The target is a BolA family transcriptional regulator from a Planctomycetota bacterium.

Target sequence: MMTPQEIDDRVKGVLPDAEVDVVDTRGDAQHWRVVVQSATFEGMSLIEQHKLVMSSLGDEIGKRMHAVEIKTIVRAG

Starting nanobody, numbered sequentially along the chain: QVQLQESGGGLVQAGGSLRLSCAASGNTSNILRMGWYRQAPGKEREFVASISRGGSTDYADSVKGRFTISRDNAKNTVYLQMNSLKPEDTAVYYCAVLRPRVGLTLRARLYWGQGTQVTVSS

Predicted complex (target, then binder):
Amino acid sequence: MMTPQEIDDRVKGVLPDAEVDVVDTRGDAQHWRVVVQSATFEGMSLIEQHKLVMSSLGDEIGKRMHAVEIKTIVRAG
Amino acid sequence: QVQLQESGGGLVQAGGSLRLSCAASGNTSNILRMGWYRQAPGKEREFVASISRGGSTDYADSVKGRFTISRDNAKNTVYLQMNSLKPEDTAVYYCAVLRPRVGLTLRARLYWGQGTQVTVSS
């Protein structure tokens, strides 16, 4: 099953500067909330920010991840 | 919301084949992936196969080479061709679709069908 550490590692793989908060919302390792704060998001639209984070997780969404909520926060540099 | 109807389950002897279908209706916009999970009695529901809108497929190791997933985008229907069936494939098979909601946060989750029984006798 997925772990918070694996999710953290994947997100930081595309966003090395990210601060990542991962919650298993139901305790079942299937339903996740992921909050990603990064300066890399500056100048990106919200859709672009979400797509970038999704790209790190996309192959697991609909497999090990049954639900995910992604919130992105632009961190001032 | 989205509604899913599975069909095609049944009883089959080991080595046989079955083809499952799942039709999605209701709110079917923006379905990112469609797929199949299965659950045997007393076990956790496990991933079997999925297919993206663009046709990219993924399979559990236990079914690779035996199962083939496909979809008909015009009908919002996903199929699972199950060949070389084994008694350990016996389970309730659930159709699932991954559908996002975009807003201030991105929310993506699976929506589930009611399941169809597949029983493989030795």

All structures are computed, and each verdict on whether a substitution helps, harms or preserves binding is a prediction rather than a measurement.

The first candidate has leucine in place of Ala108, a CDR3 residue that makes a backbone hydrogen bond with the target's Val68. This is predicted to strengthen binding greatly, and it becomes the working design. Leucine keeps the bond and reaches the target's Met54, Ile61 and Val68, probably filling a hydrophobic hollow that alanine leaves empty.

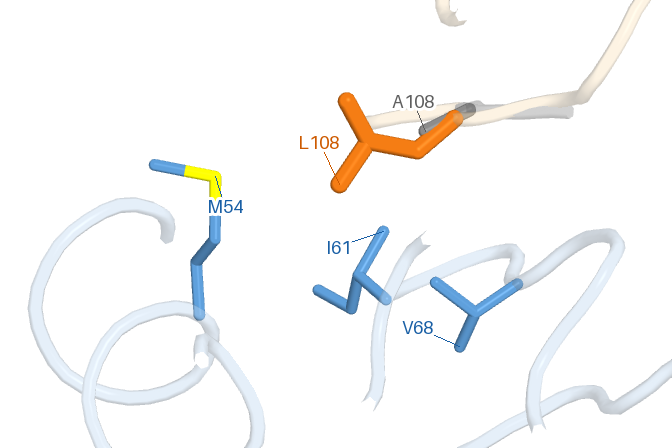
Leucine in place of Ala108, with the old side chain gray, the new one orange and the target's Met54, Ile61 and Val68 blue. Throughout, dashed lines are the polar contacts of just the one model drawn; the text counts only contacts that most of the models share.

Next, CDR3 takes proline in place of Leu98 and serine in place of Leu106. Leu98 rests on the target's Ile61, while Leu106 lies against its His50, Met54 and Ile70 and pairs with the Ile70 backbone. Predicted binding weakens sharply. No reliable complex emerges, and the loss of either hydrophobic contact could be responsible.

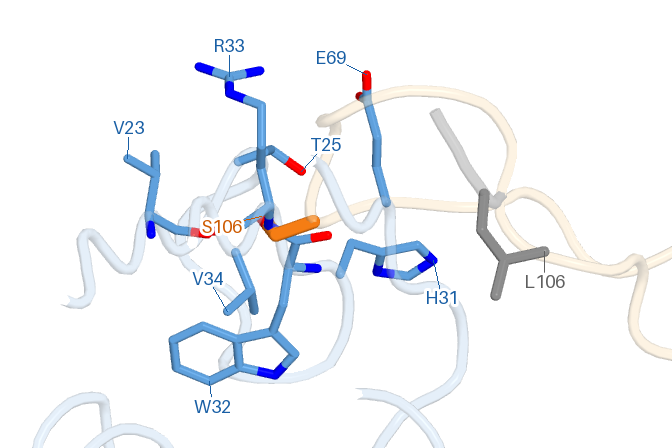
Serine in place of Leu106, overlaid on the earlier pose, with target residues including His31, Trp32 and Glu69.

Glutamate in place of Asp58, in CDR2, comes with histidine in place of Leu108. Asp58 forms a salt bridge with the target's Lys63, and Leu108 occupies the hydrophobic hollow. The pair is predicted to weaken binding severely. The binder's placement is uncertain, but polar histidine plausibly suits that hollow poorly.

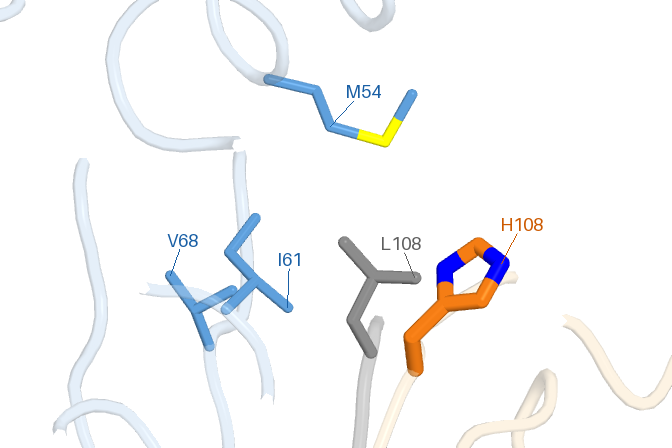
Histidine in place of Leu108, overlaid on the earlier pose, with the target's Met54, Ile61 and Val68.

Another candidate has tryptophan in place of Arg109 and glutamine in place of Leu110, both in CDR3. Arg109 touches the target's Ala67, near its like-charged Arg26; Leu110 covers the target's Gly62 and His66 and bonds to the His66 backbone. Computed binding is far weaker. Without a dependable model, added bulk and added polarity remain equally possible causes.

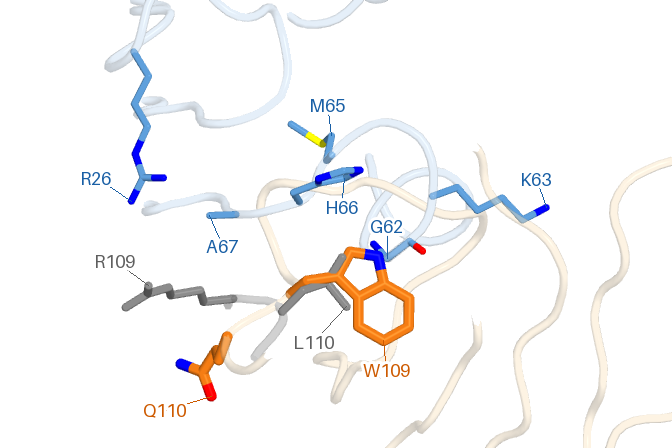
Glutamine in place of Leu110 and tryptophan in place of Arg109, overlaid on the earlier pose, with the target's Arg26, Gly62, His66 and Ala67.

Alanine in place of Gly103, a CDR3 residue that grazes the target's Leu46 and His50, accompanies tyrosine in place of Leu106, which sits against its His50, Met54 and Ile70. A large loss of binding is predicted. The complex cannot be modelled with confidence; tyrosine may fit poorly, or the loop may need glycine's flexibility.

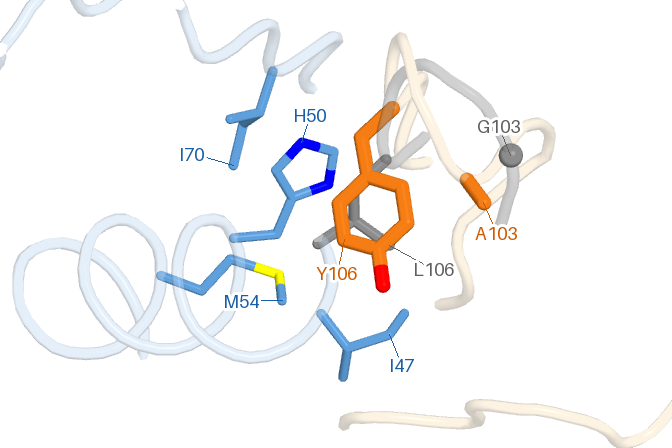
Tyrosine in place of Leu106 and alanine in place of Gly103, with the target's Ile47, His50, Met54 and Ile70.

Serine in place of Thr105, which leans from CDR3 onto the target's Lys71, is combined with leucine in place of Arg109, the neighbor of the target's Ala67. Together they are predicted to weaken binding. Serine adds a hydrogen bond to the target's Glu69 and leucine still touches Ala67, so the contacts do not explain the decline.

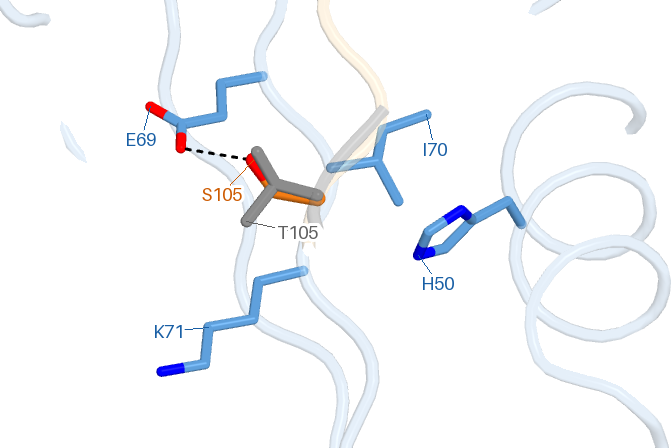
Serine in place of Thr105, with the target's His50, Glu69, Ile70 and Lys71.

Serine in place of Thr105 is now paired with lysine in place of Arg33, a CDR1 residue with no steady hold on the target. Predicted binding strengthens, and both enter the working design. Lys33 donates a hydrogen bond to the backbone of the target's Ile61, while Ser105 trades the Lys71 contact for a bond to Glu69. Either bond could account for the gain.

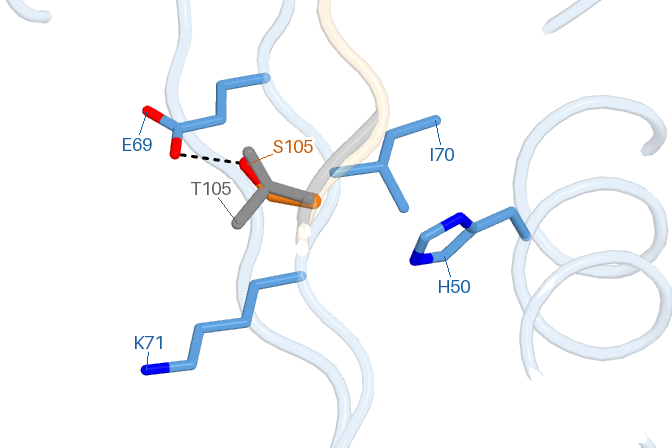
Serine in place of Thr105, beside the target's Glu69 and Lys71.

The following candidate carries histidine in place of Ser105, the partner of the target's Glu69, and histidine in place of Arg109, beside its Ala67. Binding is expected to weaken markedly. Those contacts survive, and His105 also reaches the target's Lys71, leaving no evident cause.

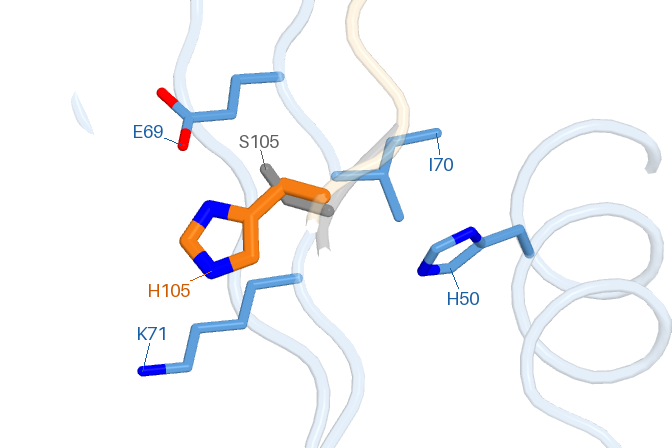
Histidine in place of Ser105, with the target's His50, Glu69, Ile70 and Lys71.

Tryptophan in place of Leu106 and threonine in place of Leu110 alter the side chains facing the target's Met54 and His66, respectively. The prediction is much weaker binding. No trustworthy arrangement is found; tryptophan may be too large for its site, and threonine too short and polar.

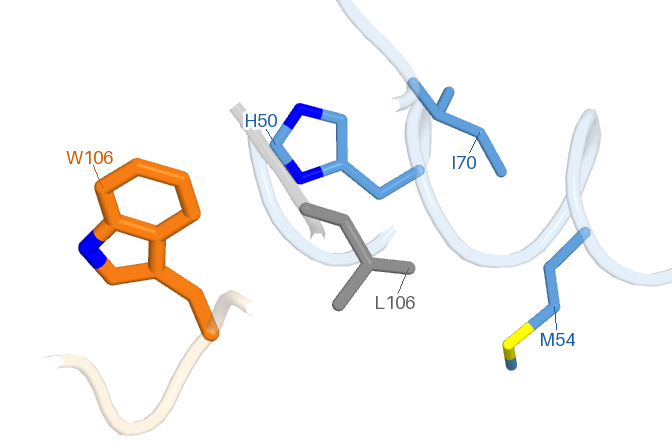
Tryptophan in place of Leu106, overlaid on the earlier pose, with the target's His50, Met54 and Ile70.

Elsewhere in CDR3, alanine in place of Pro100, which has no regular target contact, joins isoleucine in place of Arg107, which forms a salt bridge with the target's Glu69. This is predicted to strengthen binding, and both are kept. Ile107 still touches Glu69, Ala100 makes no steady contact, and Lys33 loses its hydrogen bond. The contacts offer no explanation, though β-branched isoleucine may favor the extended shape that pairs with the target's strand.

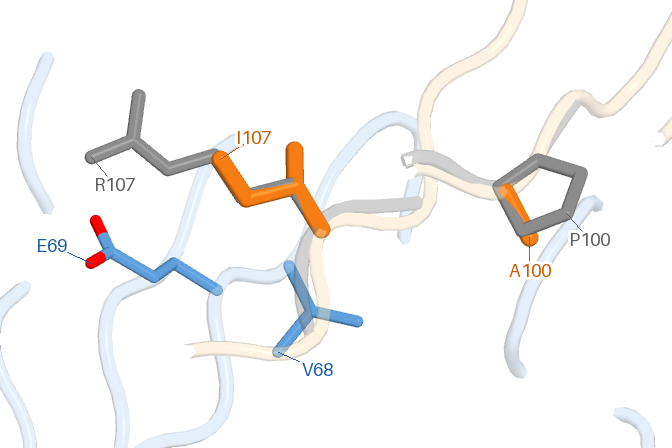
Isoleucine in place of Arg107 and alanine in place of Pro100, with the target's Val68 and Glu69.

Glycine in place of Leu110 removes the side chain lying over the target's Gly62 and His66. This alone is predicted to weaken binding greatly. Backbone bonding to His66 persists, but the side-chain packing disappears, as do the bond from framework Tyr37 to the target's Gly62 and Asp58's salt bridge. Leucine seems to help seat this whole target loop.

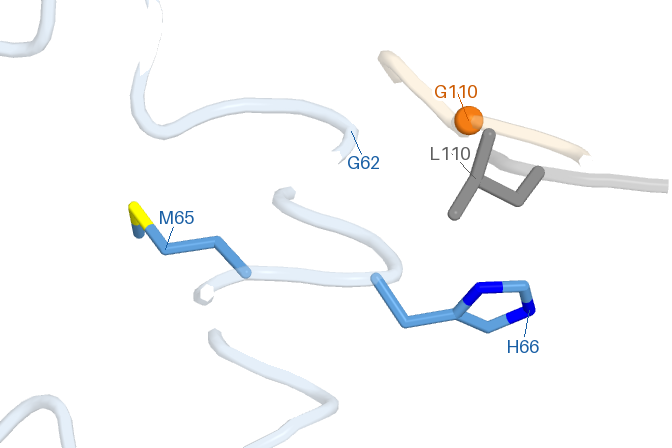
Glycine in place of Leu110, with the target's Gly62, Met65 and His66.

Glutamate in place of Arg109 reverses a charge that touches the target's Ala67 and lies near its Arg26. Predicted binding is essentially unchanged, and the working design keeps arginine. Glutamate retains the Ala67 contact and ends the like-charge pairing, suggesting that the sign of the charge matters little here.

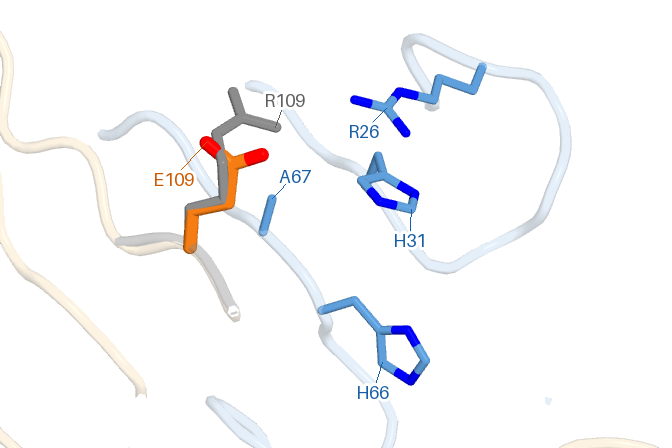
Glutamate in place of Arg109, with the target's Arg26, His31, His66 and Ala67.

Glutamate in place of Leu106 and tyrosine in place of Leu110 again change the residues over the target's Met54 and His66. Modelled binding falls steeply. The docking is unreliable, but burying a charge beside the target's Met54 and Ile70 would likely be costly, and tyrosine may crowd its loop.

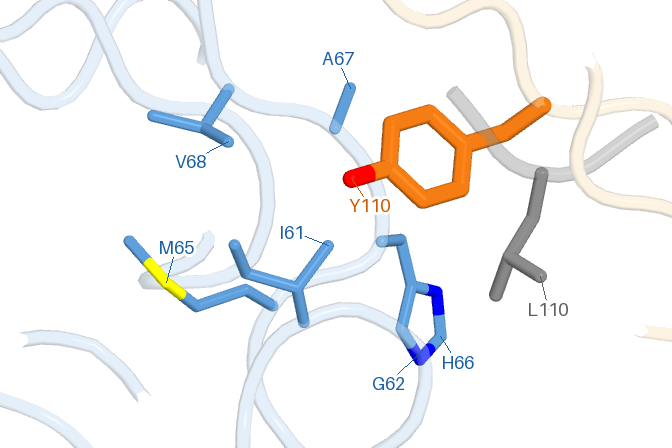
Tyrosine in place of Leu110, overlaid on the earlier pose, with the target's Ile61, Gly62, Met65 and His66.

Leucine in place of Asp58, the salt-bridge partner of the target's Lys63, comes with tyrosine in place of Val102, a CDR3 residue without lasting target contact. The candidate is predicted to strengthen binding and becomes the working design. Leu58 nestles against the target's Asp59 and Lys63, Lys33 regains its bond, and Tyr102 makes no steady contact. Leucine may suit lysine's hydrocarbon stem and avoid repelling Asp59, although its effect is not isolated.

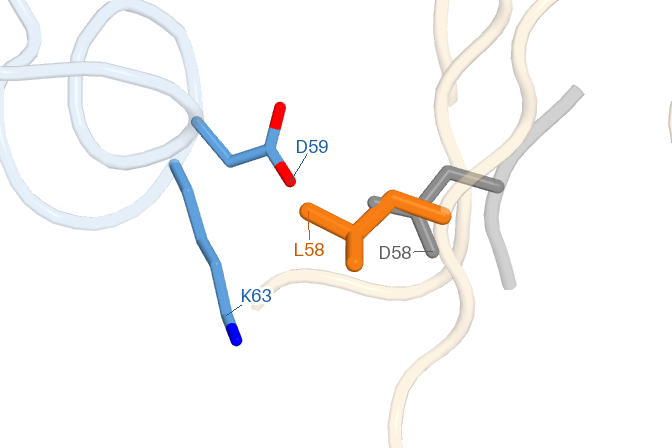
Leucine in place of Asp58, with the target's Asp59 and Lys63.

Arginine in place of Leu104, which brushes the target's Leu46 and His50 from CDR3, is tried with threonine in place of Ser105, bonded to its Glu69. Computed binding holds about level, and neither is adopted. Arg104 stays peripheral, while Thr105 touches Glu69 without the hydrogen bond, hinting that this bond contributes little.

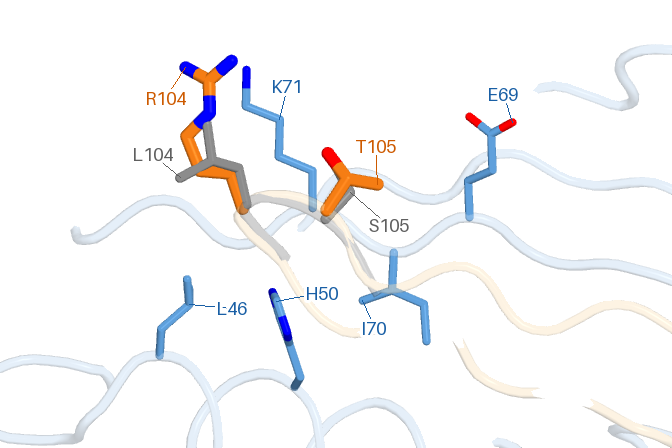
Threonine in place of Ser105 and arginine in place of Leu104, with the target's Leu46, His50 and Glu69.

Tryptophan in place of Leu104, at the fringe by the target's Leu46, accompanies tyrosine in place of Leu106, against its His50, Met54 and Ile70. These are predicted to weaken binding substantially. Trp104 settles on Leu46 and Tyr106 keeps leucine's partners, so any misfit of the rings is not apparent from the contacts.

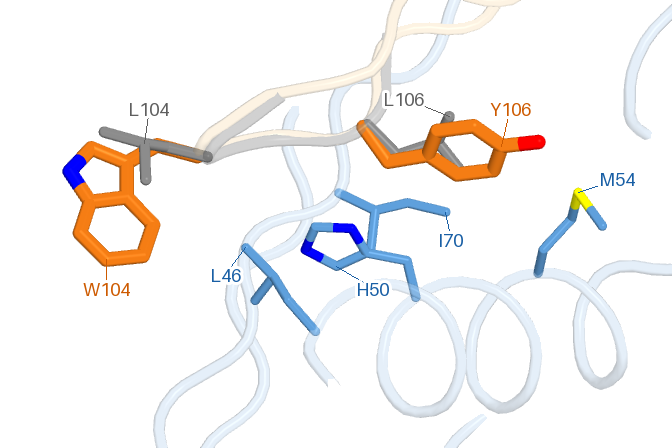
Tyrosine in place of Leu106 and tryptophan in place of Leu104, with the target's Leu46, His50, Met54 and Ile70.

Valine in place of Arg109 and histidine in place of Leu110 change the residues on the target's Ala67, Gly62 and His66. Expected binding drops heavily. Val109 only skims the target, His110 keeps its backbone bond but no longer covers His66, and the binder loses its Lys33 bond and Leu58's contact with the target's Asp59. As with glycine at 110, the target's loop appears less well held.

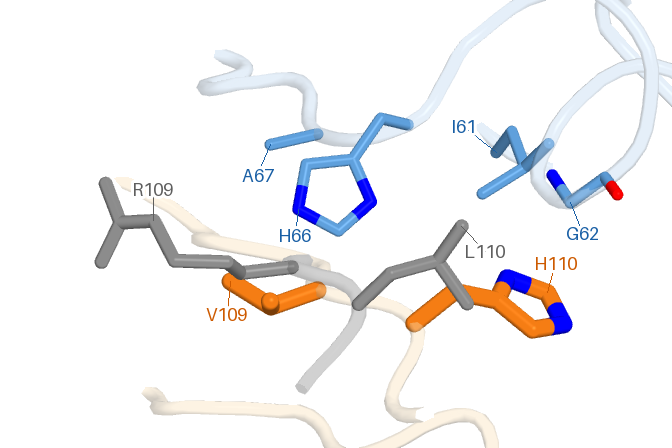
Histidine in place of Leu110 and valine in place of Arg109, with the target's Ile61, Gly62, His66 and Ala67.

Phenylalanine in place of Leu106 is a lone substitution facing the target's His50, Met54 and Ile70. It is predicted to weaken binding. The same partners and backbone bond remain, so the site probably prefers leucine's size and shape to a flat ring.

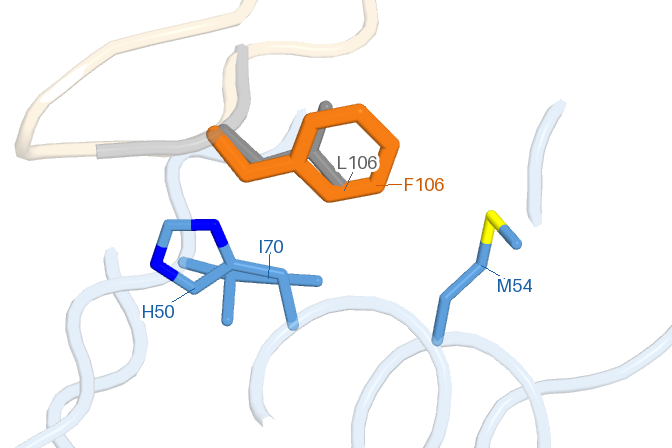
Phenylalanine in place of Leu106, with the target's His50, Met54 and Ile70.

The best design overall carries Lys33, Leu58, Ala100, Tyr102, Ser105, Ile107 and Leu108. Its interface is modelled with confidence, and it is predicted to bind far more strongly than the starting nanobody.

Final sequence: QVQLQESGGGLVQAGGSLRLSCAASGNTSNILKMGWYRQAPGKEREFVASISRGGSTLYADSVKGRFTISRDNAKNTVYLQMNSLKPEDTAVYYCAVLRARYGLSLILRLYWGQGTQVTVSS

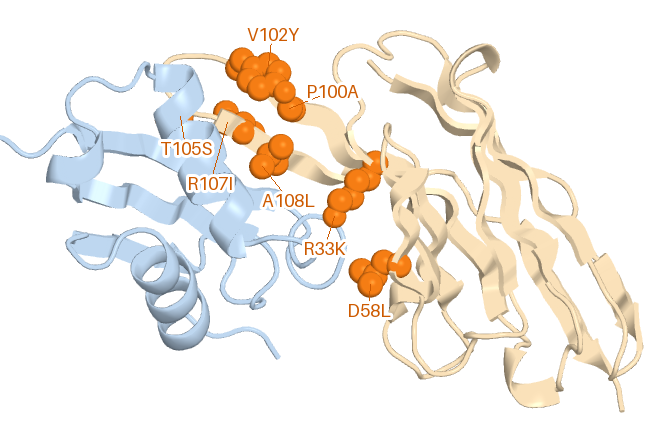
The final complex, with the target pale blue, the binder pale orange and the side chains that differ from the start as orange spheres.

Against this target, the predictions favor a CDR3 that pairs its backbone with the target's His66, Val68 and Ile70 and presents leucines at 106, 108 and 110. Leu106 meets the target's His50, Met54 and Ile70, Leu108 fills the space among Met54, Ile61 and Val68, and Leu110 covers Gly62 and His66. Around them, the binder's Tyr37, Phe47, Leu98 and Trp112 hold the target's loop from Ile61 to His66.

Neither starting salt bridge appears essential, since the favored design has hydrophobic residues at 58 and 107. Lysine at 33 and serine at 105 supply hydrogen bonds, though their separate worth is unknown, and position 109 accepts arginine or glutamate. The predictions argue against shrinking 108 or 110 and against an aromatic ring at 106. Polar or bulky replacements for any of these leucines also fare poorly, though most were tested only alongside another substitution.